# Nanobody substitutions against a Lactococcus EIIB protein

The target is the EIIB component of a Lactococcus PTS system transporter.

Target sequence: MLQIGLFCTTSLSGTILIGLLKEKIKDFEKEIKVMSFPLSEVLMVGKDCDCILLSPQARFNYQKIKKEFSDEKLIMIPAEDFVSDDVSRIAEAIKAKLK

Starting nanobody, numbered sequentially along the chain: QVQLVESGGGLVQPGGSLRLSCAASGSITSFYRMGWYRQAPGKQRELVAHIKNDGSINYADSVKGRFTISRDNAKNTVYLQMNSLKPEDTAVYYCNETNDTYSAGNRFELVIKKSWGQGTQVTVSS

The predicted pose of the binder on its target:
């Protein structure tokens, strides 16, 4: 089972994004678990993730986060994608990291 | 948890037909997707056909026009009608379902889980 962590500053934003992503992730061929976490937990919880999704607010700490994790795990979500009701680009980025 | 039981496999001559059945222990209308995969010796498991809960269907290019997936929701069963069978269709055929669970407790959690049958052998040989 692949572990995806969504690290964001508000639980509401995470809820909306995971709800939109659900329909895309169901089409993936792998067993997947997605959980949301506070952005402050990324350095601890991210170690257990196969894929790390970062909300736009993480851009301020991205260089520190990048030092701890491989680019193979990290997805920095652009602000325009995070607020969009079209999550296709986020879903494709996830799919590419889970190969 | 969910149990899937395949049946209908066997030995058939090229050009022949078989009908595979996959009986589920639960209601198949609650599953996001059910389908058939196959694995030949020394090869990776590949998609053959799937049917989603909305009724949409997808086939692998190698089987289009020869295979037909269908379901009977009252019997909780998915079928694969295989016509014009070729030696390259020889494989173990697996039934699969995909389902999701969603929780909004302390942490937002989505789990996409897959269940597999034990498989049924299909052999196409002269």
């Amino acid at each position: 089972m692949l572990q995806i962590g969504l690290f964001c500053t508000t639980s509401l934003s995470g809820t909306i994004l995971i709800g939109l992503l659900k329909e895309k992730i169901k089409d993936f061929e792998k067993e997947i678990k997605v959980m949301s976490f506070p952005l402050s937990e990324v350095l601890m919880v991210g170690k257990d993730c196969d894929c790390i999704l970062l909300s736009p607010q993480a851009r301020f700490n991205y260089q520190k986060i990048k030092k701890e994790f491989s680019d193979e795990k990290l997805i920095m979500i652009p602000a325009e994608d995070f607020v969009s009701d079209d999550v296709s680009r986020i879903a494709e980025a996830i799919k590419a990291k889970l190969k | 948890q969910v149990q899937l039981v395949e049946s209908g496999g066997g030995l058939v001559q090229p050009g022949g037909s078989l009908r595979l059945s996959c009986a589920a222990s639960g209601s198949i209308t609650s599953f996001y997707r059910m389908g058939w995969y196959r694995q030949a010796p020394g090869k990776q498991r590949e998609l053959v056909a799937h049917i989603k809960n909305d009724g949409s269907i997808n086939y692998a290019d190698s089987v289009k026009g020869r295979f037909t997936i269908s379901r009977d929701n009252a019997k909780n069963t998915v079928y694969l009608q295989m016509n014009s069978l070729k030696p390259e269709d020889t494989a173990v055929y697996y039934c699969n379902e995909t389902n999701d669970t969603y929780s909004a407790g302390n942490r937002f959690e989505l789990v996409i889980k897959k269940s597999w049958g034990q498989g049924t052998q299909v052999t196409v040989s002269s």

All structures and outcomes here are a structural model's predictions, plausible but never checked by measurement.

## Phe108 to Tyr and Leu110 to Val

Changing Phe108 to Tyr and Leu110 to Val, both in CDR3, left predicted binding about level with the starting design, which remained the running best. Tyr108 still lay against the target's Thr15 and Ile18, and the shorter Val110 still reached its Ile18 and Lys22. Backbone pairing with the target's strand at Ser36 and Val34 survived, perhaps explaining the tolerance.

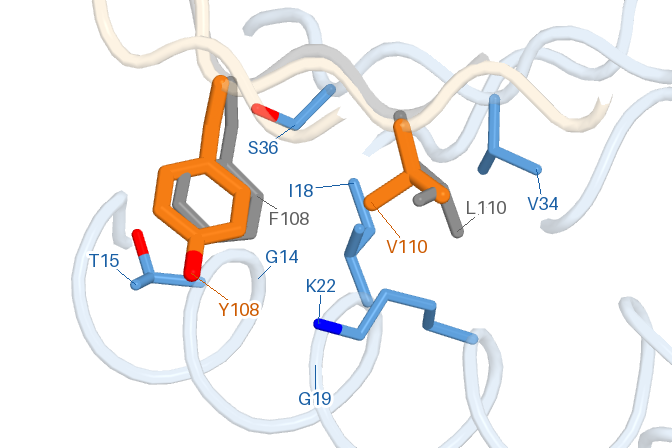
Phe108 to Tyr and Leu110 to Val near the target's Thr15, Ile18, Val34 and Ser36, with old side chains gray, new ones orange and target residues blue. The close-ups each come from a single predicted structure, whose polar contacts are dashed; the text goes by what most predictions agree on, which may be fewer bonds.

## Arg33 to Ala and Leu110 to Met

The mutant combining Arg33 to Ala in CDR1 with Leu110 to Met was expected to be a weaker binder. It could not be placed reliably on the target. Alanine cannot make arginine's salt bridge to the target's Glu29, and flexible methionine may fit less neatly than leucine, so either could be responsible.

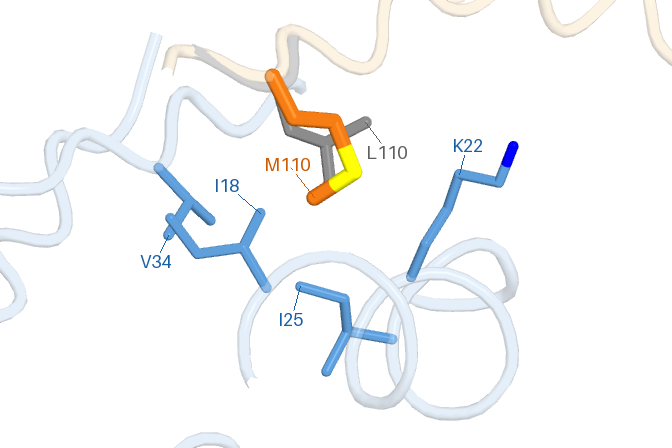
Leu110 to Met beside the target's Ile18, Lys22, Ile25 and Val34.

## Leu110 to Met and Val111 to Leu

Pairing Leu110 to Met with Val111 to Leu brought a predicted loss, with an uncertain binding position. Val111 had rested against the target's Met1 and Lys33. Valine branches next to the backbone, which favors an extended strand, so leucine might support the pairing less well, though Met110 is also a suspect.

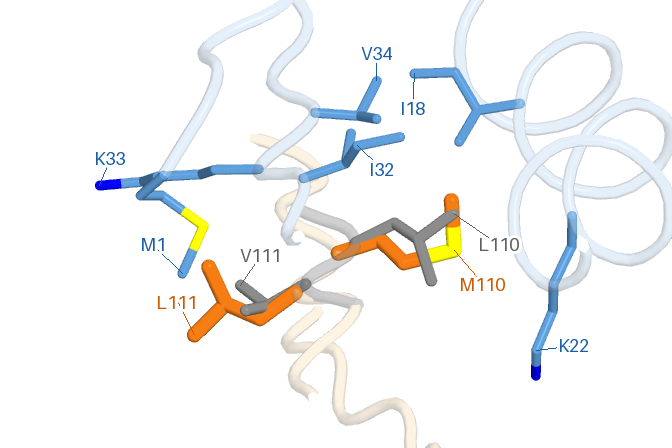
Leu110 to Met and Val111 to Leu near the target's Met1, Ile18, Lys33 and Val34.

## Tyr32 to Trp and Lys52 to Leu

With Tyr32 to Trp in CDR1 and Lys52 to Leu in CDR2, the mutant was far inferior by the score. Both original residues had engaged the target's Asp27, tyrosine by a hydrogen bond and lysine by a salt bridge. No dependable complex emerged, but taking away these polar partners plausibly left the acid poorly accommodated.

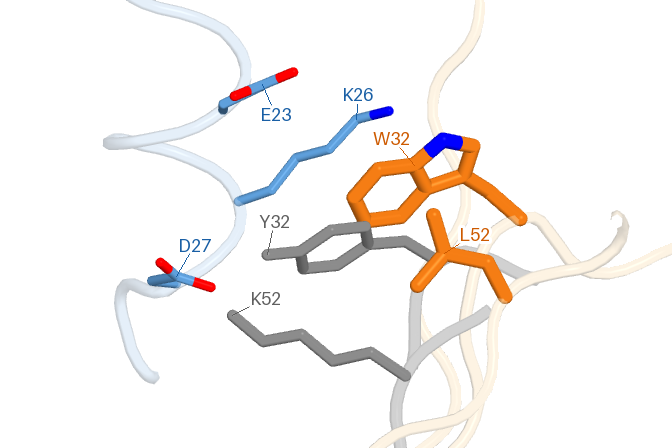
Tyr32 to Trp and Lys52 to Leu by the target's Glu23, Lys26 and Asp27.

## Phe108 to Gly

Phe108 to Gly gave a predicted gain and became the running best. The ring had leaned on the target's Thr15 and Ile18, whereas glycine only grazed that area. Salt bridges from the binder's Asp100 to the target's Lys26, and from Arg107 to the target's Glu41, also disappeared. These contacts do not explain the gain, although the ring was evidently dispensable.

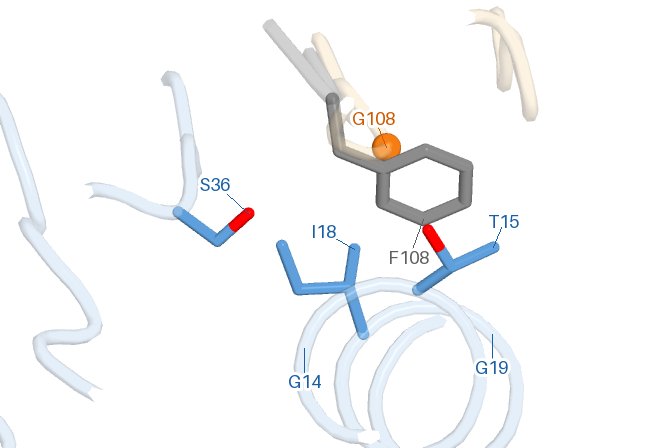
Phe108 to Gly near the target's Thr15, Ile18 and Ser36.

## Val111 to Met and Ile112 to Leu

Substituting Val111 to Met and Ile112 to Leu produced a large predicted loss and no trustworthy complex. Ile112 had touched the target's Lys26 while pairing its backbone with the target's Ile32. Both substitutions kept hydrophobic character but removed the branch beside the backbone, suggesting that shape matters along this strand.

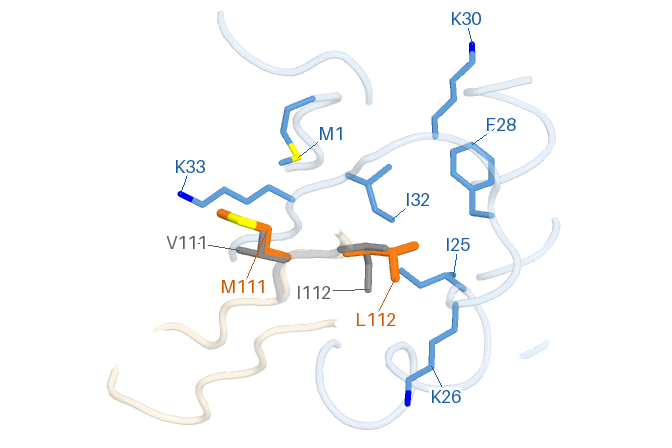
Val111 to Met and Ile112 to Leu among the target's Met1, Lys26, Ile32 and Lys33.

## Tyr102 to Trp

Tyr102 to Trp, in CDR3, made no appreciable difference by the score and was not kept. Tyrosine had hydrogen bonded to the backbone of the target's Thr15 and touched its Ile18 and Gly19. Tryptophan gave up that bond but spread over the helix from Thr15 to Lys22, and the binder's Asp100 regained its bridge to the target's Lys26. These changes may have balanced out.

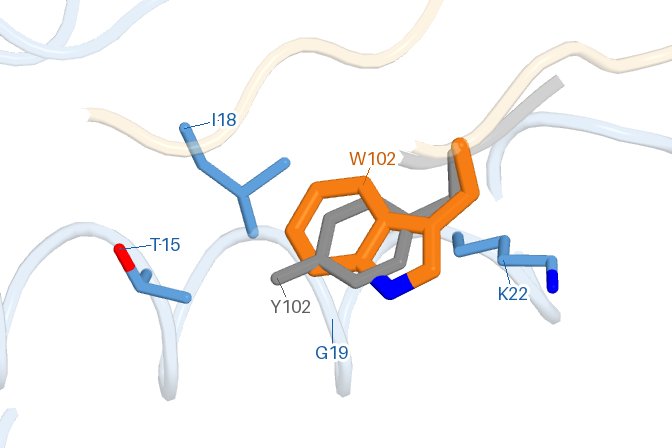
Tyr102 to Trp against the target's Thr15, Ile18, Gly19 and Lys22.

## Ile112 to Trp

Ile112 to Trp was expected to make a much weaker binder, and its placement was unresolved. This substitution came alone, so it directly shows the position's sensitivity. A broad indole probably cannot sit beside the target's Lys26 without disturbing the backbone pairing with its Ile32.

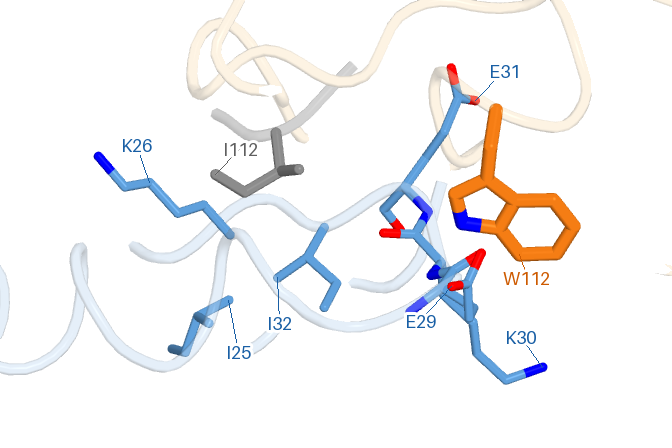
Ile112 to Trp, laid onto the earlier design's pose, near the target's Ile25, Lys26 and Ile32.

## Arg107 to Asn

The CDR3 mutant Arg107 to Asn was inferior by the score. In the running best, arginine lay against the target's Ser36 and hydrogen bonded to it through the binder's backbone. Asparagine kept the bond but lost the packing. Reach may matter here, as might positive charge near the target's Glu41, although that salt bridge was already absent.

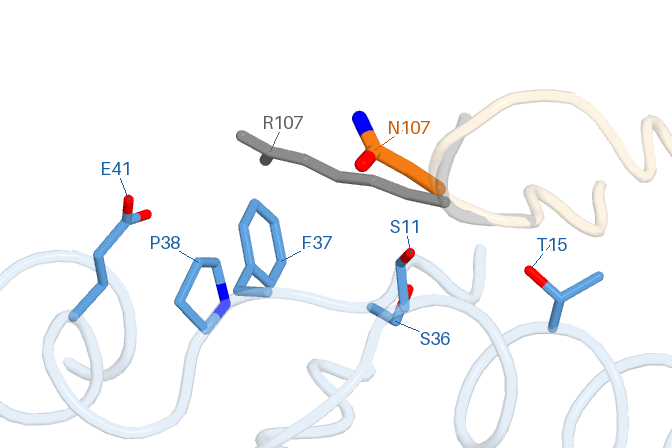
Arg107 to Asn near the target's Ser36, Phe37 and Glu41.

## Tyr32 to Phe

A predicted loss followed Tyr32 to Phe. The ring still lay against the target's Lys26 and Asp27, but without its hydroxyl it could not hydrogen bond to Asp27. Restoring the bridge from the binder's Asp100 to the target's Lys26 did not compensate. This charged patch appears to prefer a polar partner.

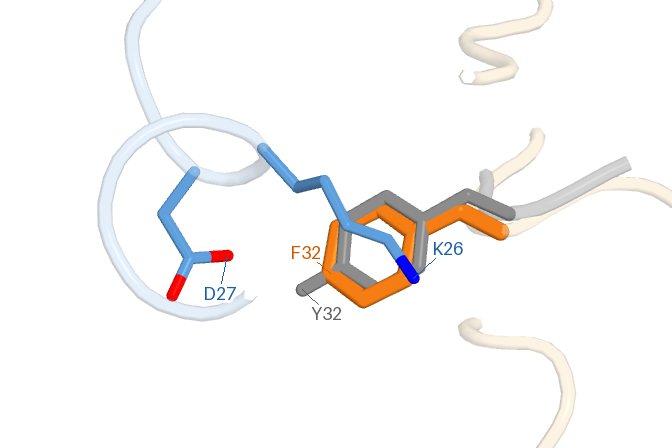
Tyr32 to Phe beside the target's Lys26 and Asp27.

## Tyr32 to Asp and Leu110 to Val

Together, Tyr32 to Asp and Leu110 to Val were expected to give a stronger binder, and both joined Gly108 in the running best. Asp32 traded tyrosine's hydrogen bond with the target's Asp27 for a salt bridge to its Lys26, despite sitting near the like-charged Glu23. The binder's Arg33 gained a bridge to that glutamate, while its Lys52 lost the one to the target's Asp27.

Val110 kept its backbone pairing and touched the target's Ile18 in place of Ile25. Better charge matching is a reasonable explanation, but neither substitution was tested alone.

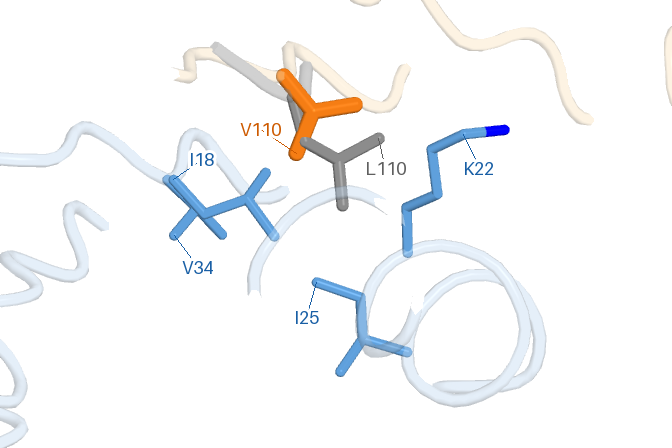
Leu110 to Val among the target's Ile18, Lys22, Ile25 and Val34.

## Arg33 to Gln and Lys114 to Ala

Arg33 to Gln with Lys114 to Ala, in CDR3, was far inferior by the score. Arginine had bridged the target's Glu23 and Asp27, while neutral glutamine managed only a hydrogen bond to Asp27. Lys114 had bonded to the backbone of the target's Lys26 and Phe28 and stretched along its loop from Glu29 to Glu31, which alanine scarcely reached. Both losses probably mattered on this acid-rich surface.

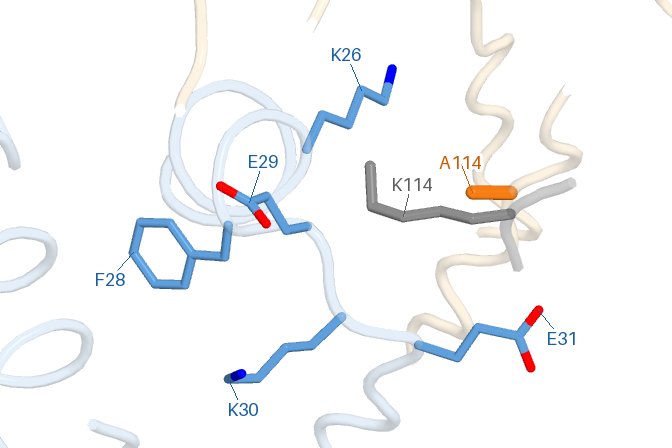
Lys114 to Ala by the target's Lys26, Phe28, Glu29 and Glu31.

## Arg33 to Leu and Asp100 to Arg

Combining Arg33 to Leu with Asp100 to Arg in CDR3 caused a steep predicted loss, leaving the binding position in doubt. Asp100 had formed salt bridges with the target's Lys22 and Lys26, which would be expected to repel arginine. Leucine, meanwhile, offered no charge to the target's Glu23 and Asp27.

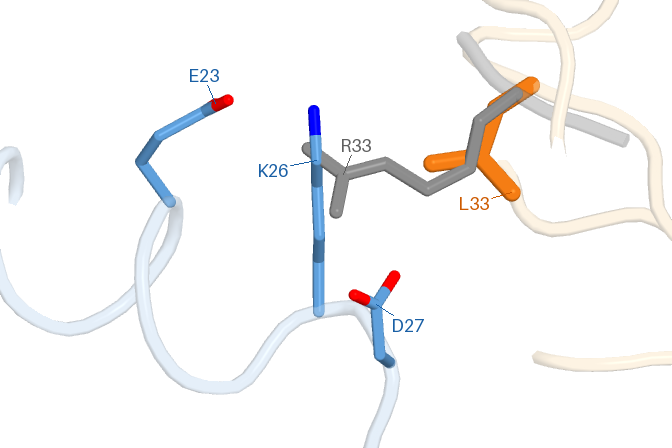
Arg33 to Leu near the target's Glu23, Lys26 and Asp27.

## Tyr102 to Phe and Glu109 to Arg

The mutant carrying Tyr102 to Phe and Glu109 to Arg, both in CDR3, was expected to be a far weaker binder. It had no reliable placement. Phenylalanine cannot bond to the target's Thr15 backbone, but losing that bond was tolerated with tryptophan. Suspicion therefore leans toward Arg109, which put a positive charge where glutamate had lain against the target's Lys33 and Met35.

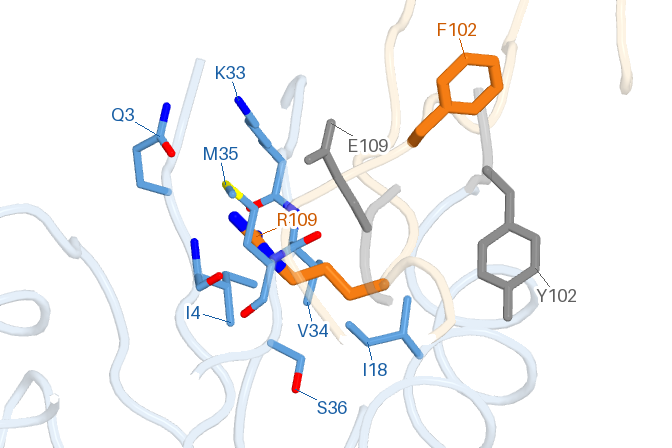
Tyr102 to Phe and Glu109 to Arg, laid onto the earlier design's pose, with the target's Ile18, Lys33 and Met35.

## Tyr102 to Leu and Ile112 to Glu

Tyr102 to Leu plus Ile112 to Glu led to a large predicted loss, with no convincing complex. Leucine removed the aromatic face lying on the target's helix. Glutamate put a charge where isoleucine had nestled against the target's Ile25 and Lys26, which could be costly if partly buried. The two effects cannot be separated.

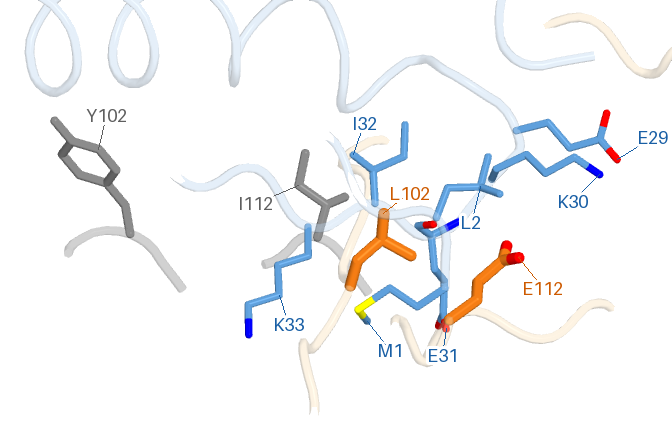
Tyr102 to Leu and Ile112 to Glu, laid onto the earlier design's pose, with the target's Met1, Glu31 and Ile32.

## Gly108 to Ile and Val111 to Ile

With Gly108 to Ile and Val111 to Ile, the mutant was superior by the score and became the running best. Ile108 kept glycine's backbone pairing with the target's Ser36 and added contact with its Thr15 and Ile18, while Ile111 met the target's Met1 and Lys33 as valine had. The binder's Tyr102 and Val110 lost touch with the target's Ile18. Isoleucine may supply packing in a strand-friendly shape that phenylalanine lacked, though the credit belongs to the pair.

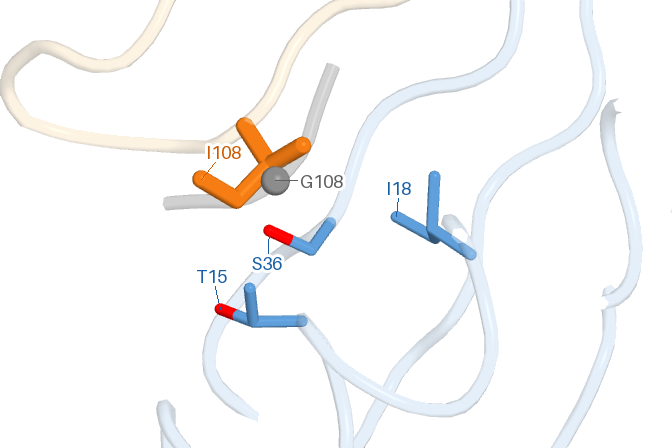
Gly108 to Ile beside the target's Thr15, Ile18 and Ser36.

## Arg33 to Lys and Arg107 to Val

Making Arg33 to Lys and Arg107 to Val resulted in a large predicted loss. Lys33 in the binder kept the salt bridge to the target's Asp27 but not the one to its Glu23, perhaps because lysine lacks arginine's broad, forked tip. Val107 still touched the target's Met35 and Phe37 but lost the bridge to Glu41 that arginine had regained in the running best.

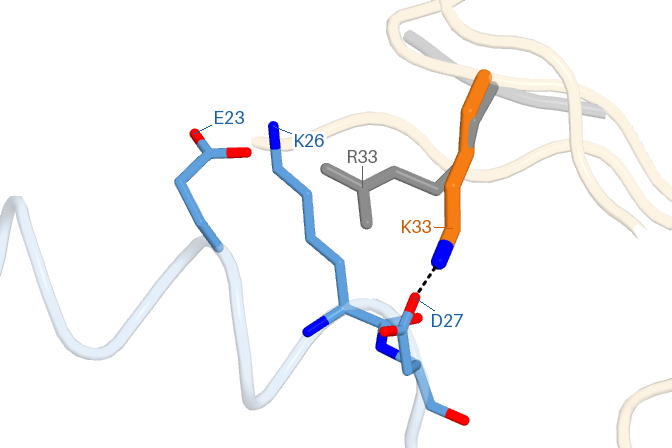
Arg33 to Lys near the target's Glu23, Lys26 and Asp27.

## What this target wants from a binder

The best design carried Tyr32 to Asp, Phe108 to Ile, Leu110 to Val and Val111 to Ile. It was far superior to the start by the score, with a confidently modelled interface.

Its sequence: QVQLVESGGGLVQPGGSLRLSCAASGSITSFDRMGWYRQAPGKQRELVAHIKNDGSINYADSVKGRFTISRDNAKNTVYLQMNSLKPEDTAVYYCNETNDTYSAGNRIEVIIKKSWGQGTQVTVSS

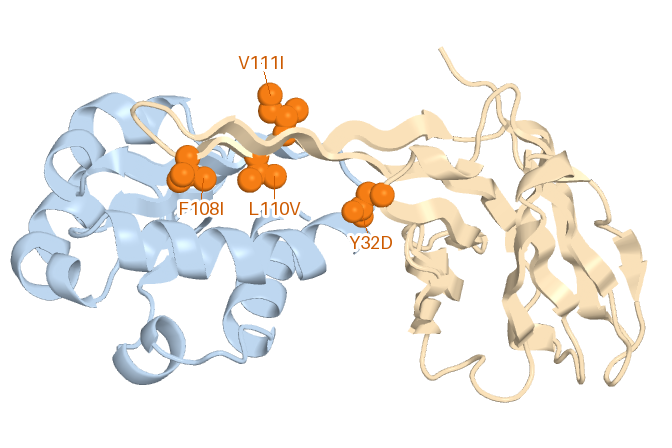
The whole final complex, with the target pale blue, the binder pale orange and side chains that differ from the start as orange spheres.

The predictions favor a CDR3 strand whose positions 108, 110 and 112 pair with the backbone of the target's Ser36, Val34 and Ile32. Compact, branched hydrophobic residues suit it: isoleucine at 108, 111 and 112, and valine at 110. Position 108 needs no ring, while 102 appears to suit tyrosine or tryptophan against the target's helix.

Around that strand, the predictions favor matched charges, although much of the evidence comes from paired substitutions. The binder's Asp32 and Asp100 meet the target's Lys26, Asp100 also reaches its Lys22, and the binder's Glu109 faces the target's Lys33. Arginine at binder position 33 spans the target's Glu23 and Asp27, Arg107 reaches its Glu41, and Lys114 bonds to the backbone at the end of its helix.

The modelled outcomes argue against bulk or charge at 112, methionine at 110, leucine or methionine at 111, and phenylalanine or tryptophan at 32. They also discourage reversing the charges at 100 and 109, or shortening the basic side chains at 33, 107 and 114.